Biochemist: The target is the bacterial tryptophan synthase beta chain: MAKKPKRRFWKEKVGLPDAVIACVGGGSNAIGMFADFINETNVGLIGVEPGGHGIETGEHGAPLKYGRVGIYFGMKAPMMQTEDGQIEESYSISAGLDFPSVGPQHAYLNSTGRADYVSITDDEALEAFKTLCLHEGIIPALESSHALAHALKMMRENPDKEQLLVVNLSGRGDKDIFTVHDILKARGEI

The starting minibinder is: MTEEERKEYIKLGKHPLIRDDISTDGSDQIAFIARRKDGTITAALVSRDPDGEFYVAAYRNLNQ

In silico complex, binder last:
Amino acid sequence: MAKKPKRRFWKEKVGLPDAVIACVGGGSNAIGMFADFINETNVGLIGVEPGGHGIETGEHGAPLKYGRVGIYFGMKAPMMQTEDGQIEESYSISAGLDFPSVGPQHAYLNSTGRADYVSITDDEALEAFKTLCLHEGIIPALESSHALAHALKMMRENPDKEQLLVVNLSGRGDKDIFTVHDILKARGEI
Amino acid sequence: MTEEERKEYIKLGKHPLIRDDISTDGSDQIAFIARRKDGTITAALVSRDPDGEFYVAAYRNLNQ
């Protein structure tokens, strides 16, 4: 059901967001965020898929960007596939993004150019997690840390640009603190 | 963070397209990542308390 267009409330200084960024596993989280902004055409929509150990390793969860269309549960969708067209296992440090296929709504948004899709590796997500972990009670989930990592990358890549980016931090990072601790300890970083 | 910045972030969190993504139980939150005119990069997390009042739960200057 179409909603009435809404006026923007953003002030010039803190302004209109230049983009909204959300992580993408199966895709429902990002679609919820994107749907609210679909008609705000000067607001970019950026979906962030997990790059895992690096796209080149094959150990990732980025079927939209780096997969190809196949049949998944009776629907055409971007999928991670072997050369023979079998579903390939996906991987992410974040369980919530570990999907070999993405929903058709994201495929549509990508194909029309309304939304852009990128990947973020485990290491990039961990670095973002550490950067935002300001207090014990305010800990981003590893899933959302992928979106945060891309936001930080955009800031670094455009050093002379005023930008306002909105990052969806759905879900709590409580579940991930022990996982991150164990990883950092195994790496000798703590 | 200046008082003006705090008020601006609260206003952003209250925006009709944003506020429904900021829960009162902390399960869904929004981070604003901004580069300012002076080159400062800030991260601000806007939250709601159980009474529904918006506040800046975290603020960090990322240039440091």
């Amino acid at each position: 059901m179409a909603k009435k267009p809404k006026r923007r409330f953003w002030k010039e200084k803190v302004g209109l967001p230049d983009a909204v960024i959300a992580c993408v596993g199966g895709g429902s989280n990002a679609i919820g965020m994107f749907a609210d902004f679909i008609n705000e055409t000067n607001v970019g929509l950026i979906g962030v898929e997990p790059g895992g150990h690096g796209i080149e390793t094959g150990e990732h969860g980025a079927p939209l960007k780096y997969g190809r269309v196949g049949i998944y549960f009776g629907m055409k969708a971007p999928m991670m596939q072997t050369e023979d067209g079998q579903i390939e296992e996906s991987y992410s440090i974040s369980a919530g993004l570990d999907f070999p296929s993405v929903g058709p709504q994201h495929a549509y948004l990508n194909s029309t150019g309304r939304a852009d899709y990128v990947s973020i590796t485990d290491d990039e997500a961990l670095e973002a997690f550490k950067t935002l972990c300001l207090h014990e009670g305010i800990i981003p989930a590893l899933e959302s840390s992928h979106a945060l990592a891309h936001a930080l990358k955009m800031m670094r890549e455009n050093p002379d640009k005023e930008q306002l980016l909105v990052v969806n931090l759905s879900g709590r990072g409580d579940k991930d603190i022990f996982t991150v601790h164990d990883i950092l300890k195994a790496r000798g970083e703590i | 963070m200046t008082e003006e910045e705090r008020k601006e972030y609260i206003k952003l969190g209250k925006h009709p397209l944003i506020r429904d993504d900021i829960s009162t139980d902390g399960s869904d939150q929004i981070a604003f990542i901004a580069r300012r005119k002076d080159g400062t990069i800030t991260a601000a997390l806007v939250s709601r308390d159980p009474d529904g009042e918006f506040y800046v739960a975290a603020y960090r200057n990322l240039n440091q």

Structural biologist: All structures and binding outcomes here are computed predictions, not measurements.

Biochemist: The first design carries L17H. The binder's loop residue Leu17 rests against target Asp36 and Phe37. What happens?

Structural biologist: The mutation is predicted to stabilize the complex, and it carries forward. His17 keeps both contacts and hydrogen-bonds to the target's Glu40 and Asp36 backbone. Its ring probably suits this partly acidic patch by combining packing with polar bonding.

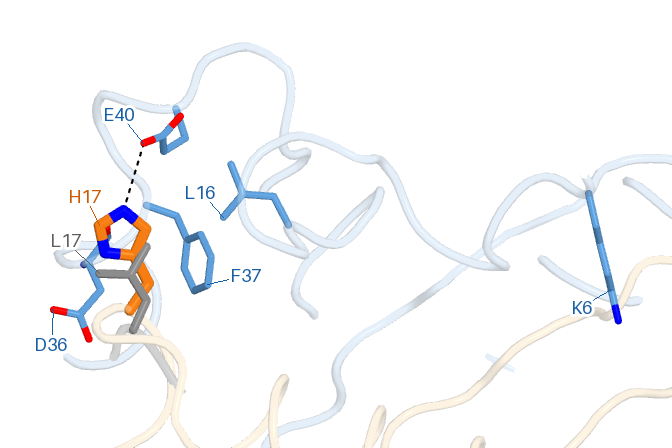
L17H, with the old side chain gray, the new one orange, and target residues including Asp36, Phe37 and Glu40 blue. In every panel, a dashed line is a polar contact in that particular model; the description keeps to bonds found in a majority of the models.

Biochemist: What about I41K, in the binder's second strand, where Ile41 touches target Met155?

Structural biologist: It ranks far lower than the best design so far, with no reliable placement on the target. A charged lysine is likely a poor partner for nonpolar methionine.

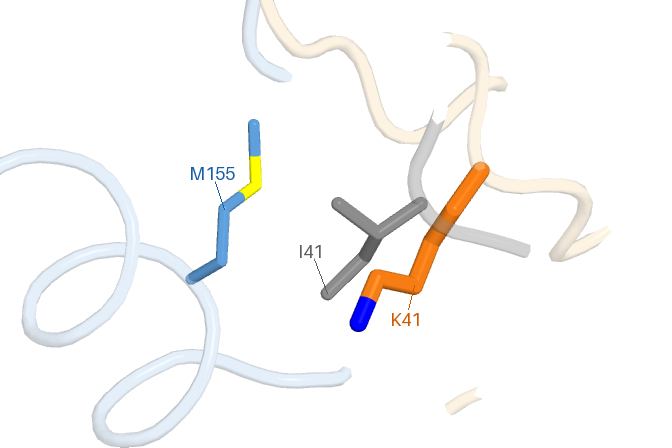
I41K beside target Met155.

Biochemist: In the binder's first strand, Gln29 pairs backbone to backbone with target Leu169. How does Q29V fare?

Structural biologist: It is expected to hurt greatly. Val29 keeps the pairing and adds packing against Leu169, but the binder's His17 loses its packing with target Asp36 and all contact with Glu40. Those losses may matter, though the local contacts don't explain them.

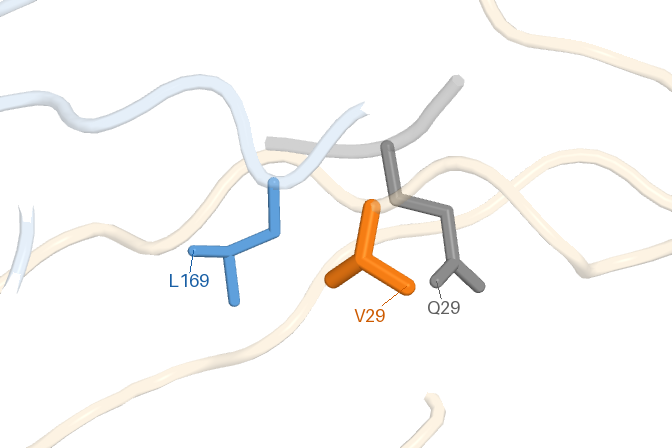
Q29V beside target Leu169.

Biochemist: H17V replaces the binder histidine that meets target Asp36, Phe37 and Glu40. What follows?

Structural biologist: The design ranks much lower. The binder shifts, and Val17 finds no lasting partner. Valine is probably too short for this patch, and its side chain cannot form hydrogen bonds.

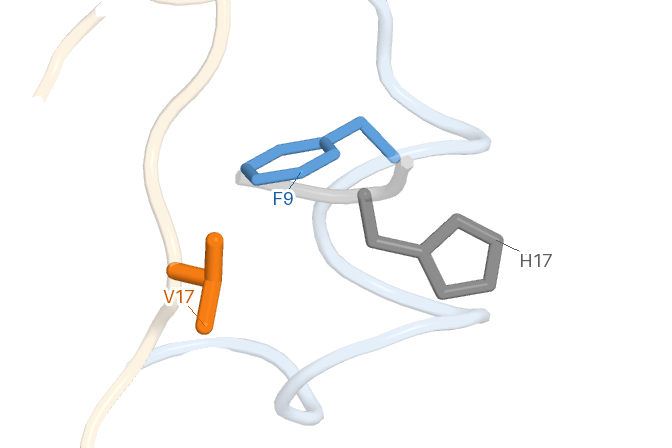
H17V with target Phe9, the old binder overlaid on the new pose.

Biochemist: And H17I, replacing that same histidine?

Structural biologist: This ranks lower, so histidine stays. Ile17 lies against target Leu16, Asp36, Phe37 and Glu40, but the hydrogen bonds disappear, and binder Asp20 approaches the like-charged Asp36. Packing alone seems insufficient here, as with the original leucine.

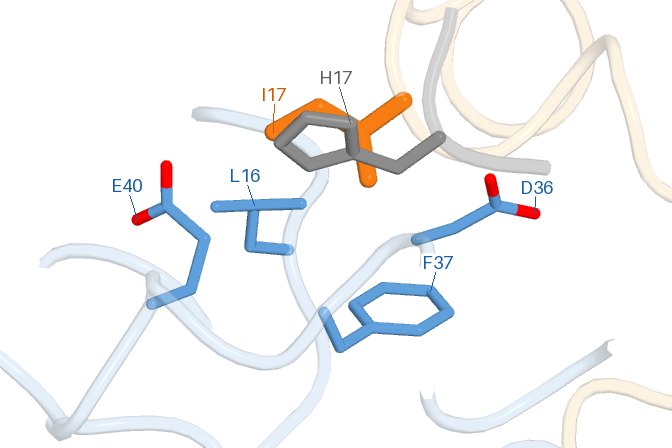
H17I among target Leu16, Asp36, Phe37 and Glu40.

Biochemist: In the best design so far, the binder's loop residue His15 only grazes target Leu16. What does H15Y do?

Structural biologist: It is predicted to destabilize the complex severely, and no convincing bound arrangement emerges. The larger ring may not fit, although so light a contact offers little explanation.

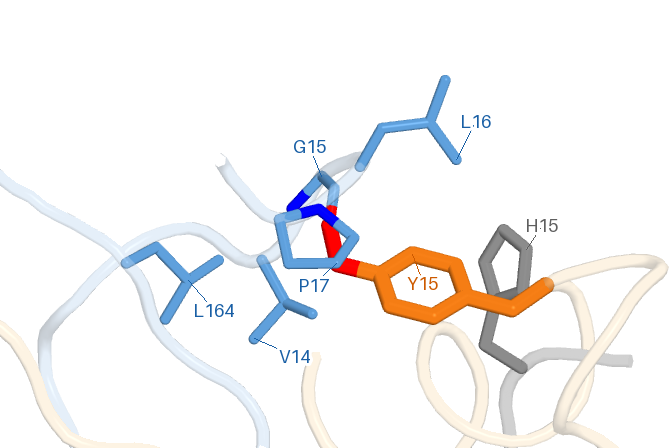
H15Y near target Val14, Gly15, Leu16 and Pro17.

Biochemist: Near the binder's C-terminus, loop residue Leu62 brushes target Thr131 and Leu152. How about L62T?

Structural biologist: That ranks far lower, leaving the binder's position uncertain. The smaller, polar threonine might remove some nonpolar cover, but leucine's faint contacts don't account for such a drop.

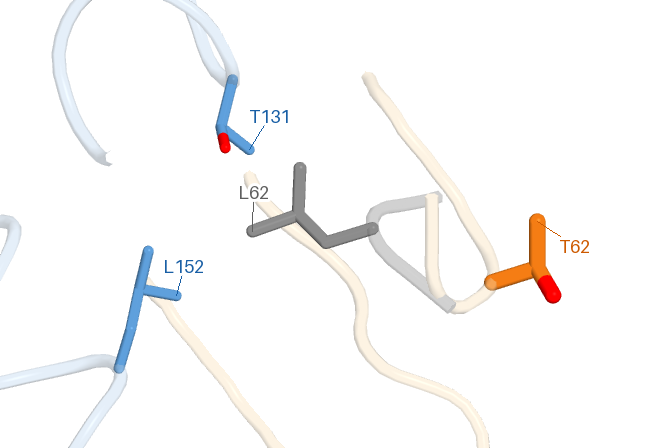
L62T overlaid on the earlier pose, near target Thr131 and Leu152.

Biochemist: H15F puts phenylalanine where binder His15 skims target Leu16. What is the prediction?

Structural biologist: It is expected to hurt badly, with no dependable binding geometry. Phenylalanine lacks tyrosine's hydroxyl, so ring size or the loss of histidine's nitrogens is a likelier shared cause.

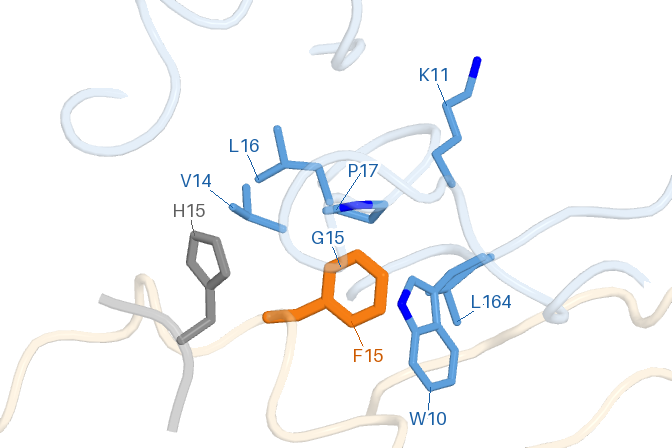
H15F overlaid on the earlier pose, near target Trp10, Gly15 and Leu16.

Biochemist: The binder's loop residue Ile18 leans on target Phe37. Where does I18H rank?

Structural biologist: Far lower, and the binder cannot be placed with confidence. The phenyl ring probably needs a nonpolar neighbor at this position.

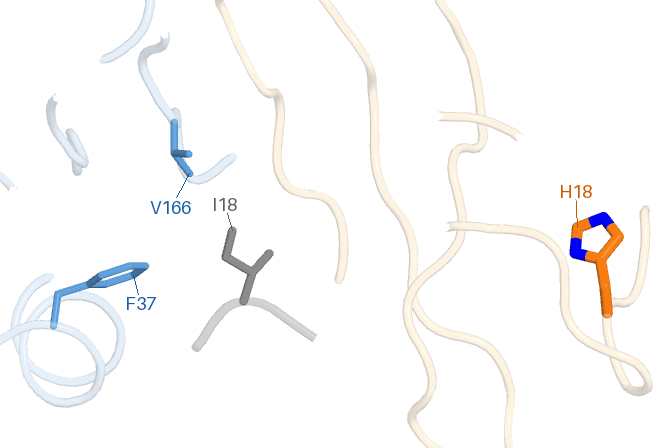
I18H overlaid on the earlier pose, near target Phe37 and Val166.

Biochemist: Arg60, in the binder's third strand, hydrogen-bonds to the target's Thr131 backbone and touches Leu134. What does R60N bring?

Structural biologist: It is predicted to destabilize the complex. Asn60 loses both contacts and scarcely reaches target Glu136, which binder Ala58 now touches. Asparagine apparently supplies no adequate replacement for the lost hydrogen bond.

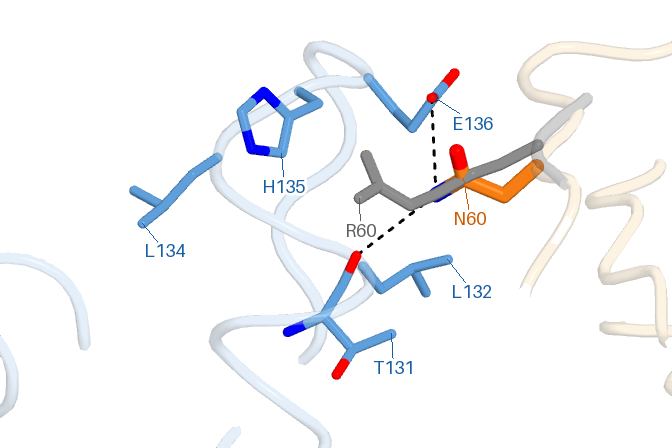
R60N near target Thr131, Leu134 and Glu136.

Biochemist: In the binder's helix, Leu12 sits against target Trp10 and Leu164. What happens with L12Y?

Structural biologist: The design ranks much lower. Tyr12 keeps Leu164 but trades Trp10 for target Phe9 and Gly15, hydrogen-bonding to the latter's backbone. Binder Asp21 and Ile30 lose target Met33, and binder His17 no longer packs against target Asp36. The bulkier ring may disturb the neighboring interface.

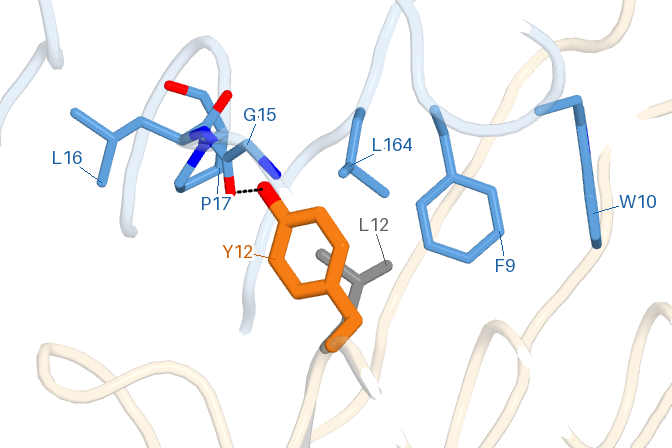
L12Y among target Phe9, Trp10, Gly15 and Leu164.

Biochemist: And H15W, at the binder histidine lightly touching target Leu16?

Structural biologist: It is predicted to destabilize the complex strongly. Trp15 reaches target Leu16 and Phe37, and binder Leu45 gains target Leu132. However, the binder's His17 and Asp21 lose target Glu40 and Met33, respectively. All three larger aromatics fare poorly, suggesting that this loop cannot take their bulk and stay seated.

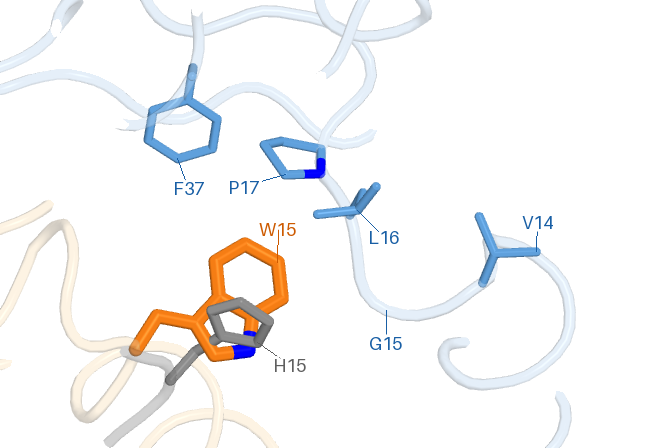
H15W near target Gly15, Leu16 and Phe37.

Biochemist: L12R replaces the binder leucine that contacts target Trp10 and Leu164. How does it compare?

Structural biologist: It ranks far lower, without a trustworthy bound structure. Arginine likely brings charge and excess length to a hydrophobic spot that, judging also from tyrosine, favors a compact side chain.

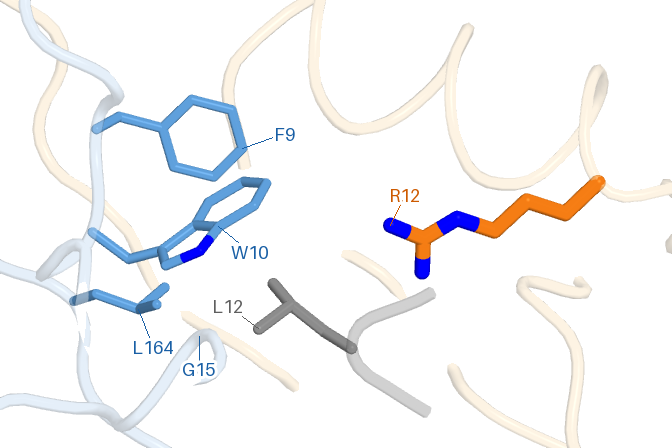
L12R overlaid on the earlier pose, near target Trp10 and Leu164.

Biochemist: The binder's loop residue Asp21 touches target Met33 and lies near Asp36. What about D21H?

Structural biologist: It is expected to help, and it joins L17H in the best design so far. His21 keeps Met33 and hydrogen-bonds to Asp36, plausibly turning repulsion between two acids into attraction. Hydrogen bonds also appear between the binder's Asp25 backbone and target Arg172, and between binder Arg35 and the target's Asn158 backbone.

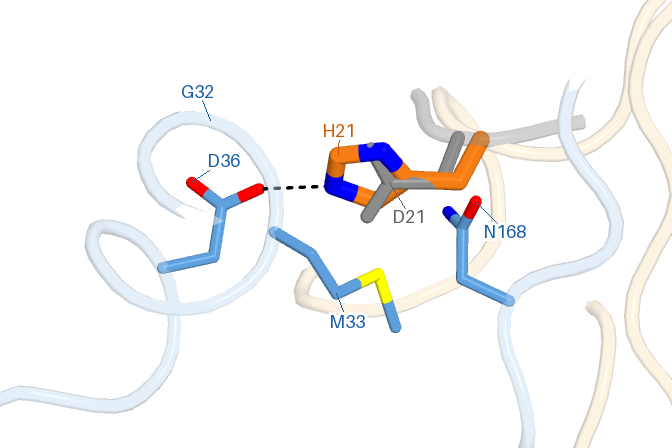
D21H near target Gly32, Met33, Asp36 and Asn168.

Biochemist: In that design, binder Arg60 still bonds to the target's Thr131 backbone. What does R60G do?

Structural biologist: It ranks about the same, so arginine stays. The backbones of binder Gly60 and Asn61 hydrogen-bond to target Glu136, which binder Leu62 also touches, while binder Ala34 loses target Trp10. The new bonds may provide compensation that asparagine lacks, though that design also differs at position 21.

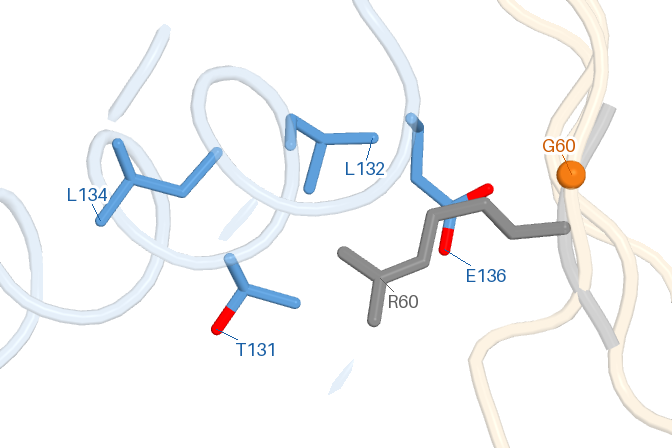
R60G near target Thr131, Leu134 and Glu136.

Biochemist: Lys11, in the binder's helix, rests on target Val14. How does K11V fare?

Structural biologist: The ranking is essentially unchanged, and the mutation is not kept. Val11 has no persistent target contact, and the bond from binder Asp25 to target Arg172 disappears, so neither interaction seems essential.

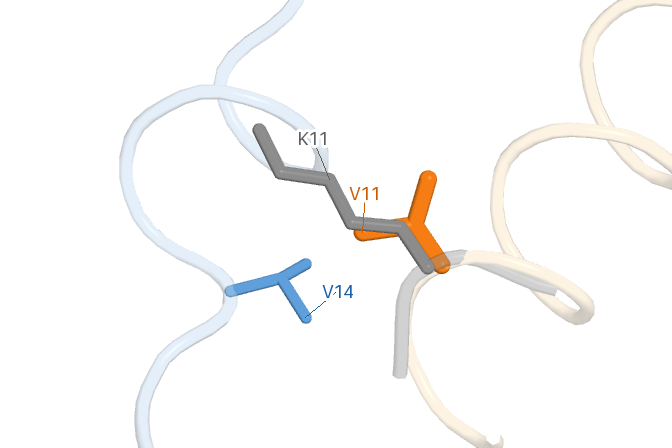
K11V beside target Val14.

Biochemist: Which design ranks highest overall?

Structural biologist: L17H+D21H, which ranks far higher than the start and has a confidently predicted interface: MTEEERKEYIKLGKHPHIRDHISTDGSDQIAFIARRKDGTITAALVSRDPDGEFYVAAYRNLNQ

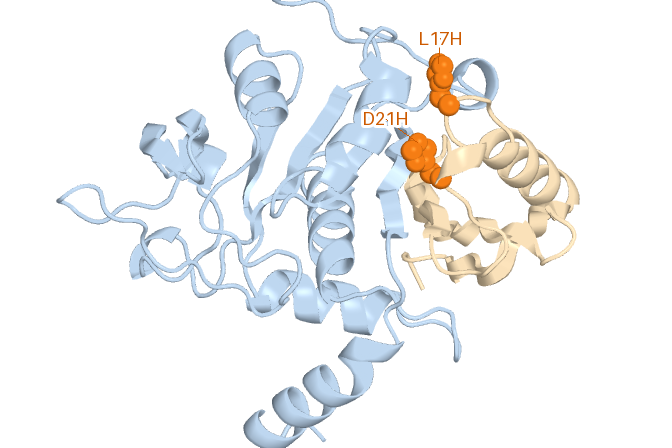
The whole complex, with the target pale blue, the binder pale orange and the L17H+D21H side chains as orange spheres.

Biochemist: What does this target want from a binder?

Structural biologist: The predictions favor a strand whose backbone, at binder positions 29, 31, 33 and 35, pairs with target Leu169, Val167, Leu165 and Gln163. Nonpolar binder side chains surround it: Leu12 against the target's Trp10 and Leu164, Ile18 against its Phe37, and Ile41 against its Met155. Binder Ile30 and Phe32 also cover target Val166, though no mutation tests them. Facing the target's acidic Asp36 and Glu40, hydrogen-bonding histidines are favored at binder positions 17 and 21.

The predictions also favor keeping the binder's His15, Gln29 and Leu62, while tolerating valine at 11 and glycine, though not asparagine, at 60. They disfavor charged or polar replacements at 12, 18 and 41, larger aromatics at 12 and 15, aliphatic side chains at 17, and an acid beside target Asp36.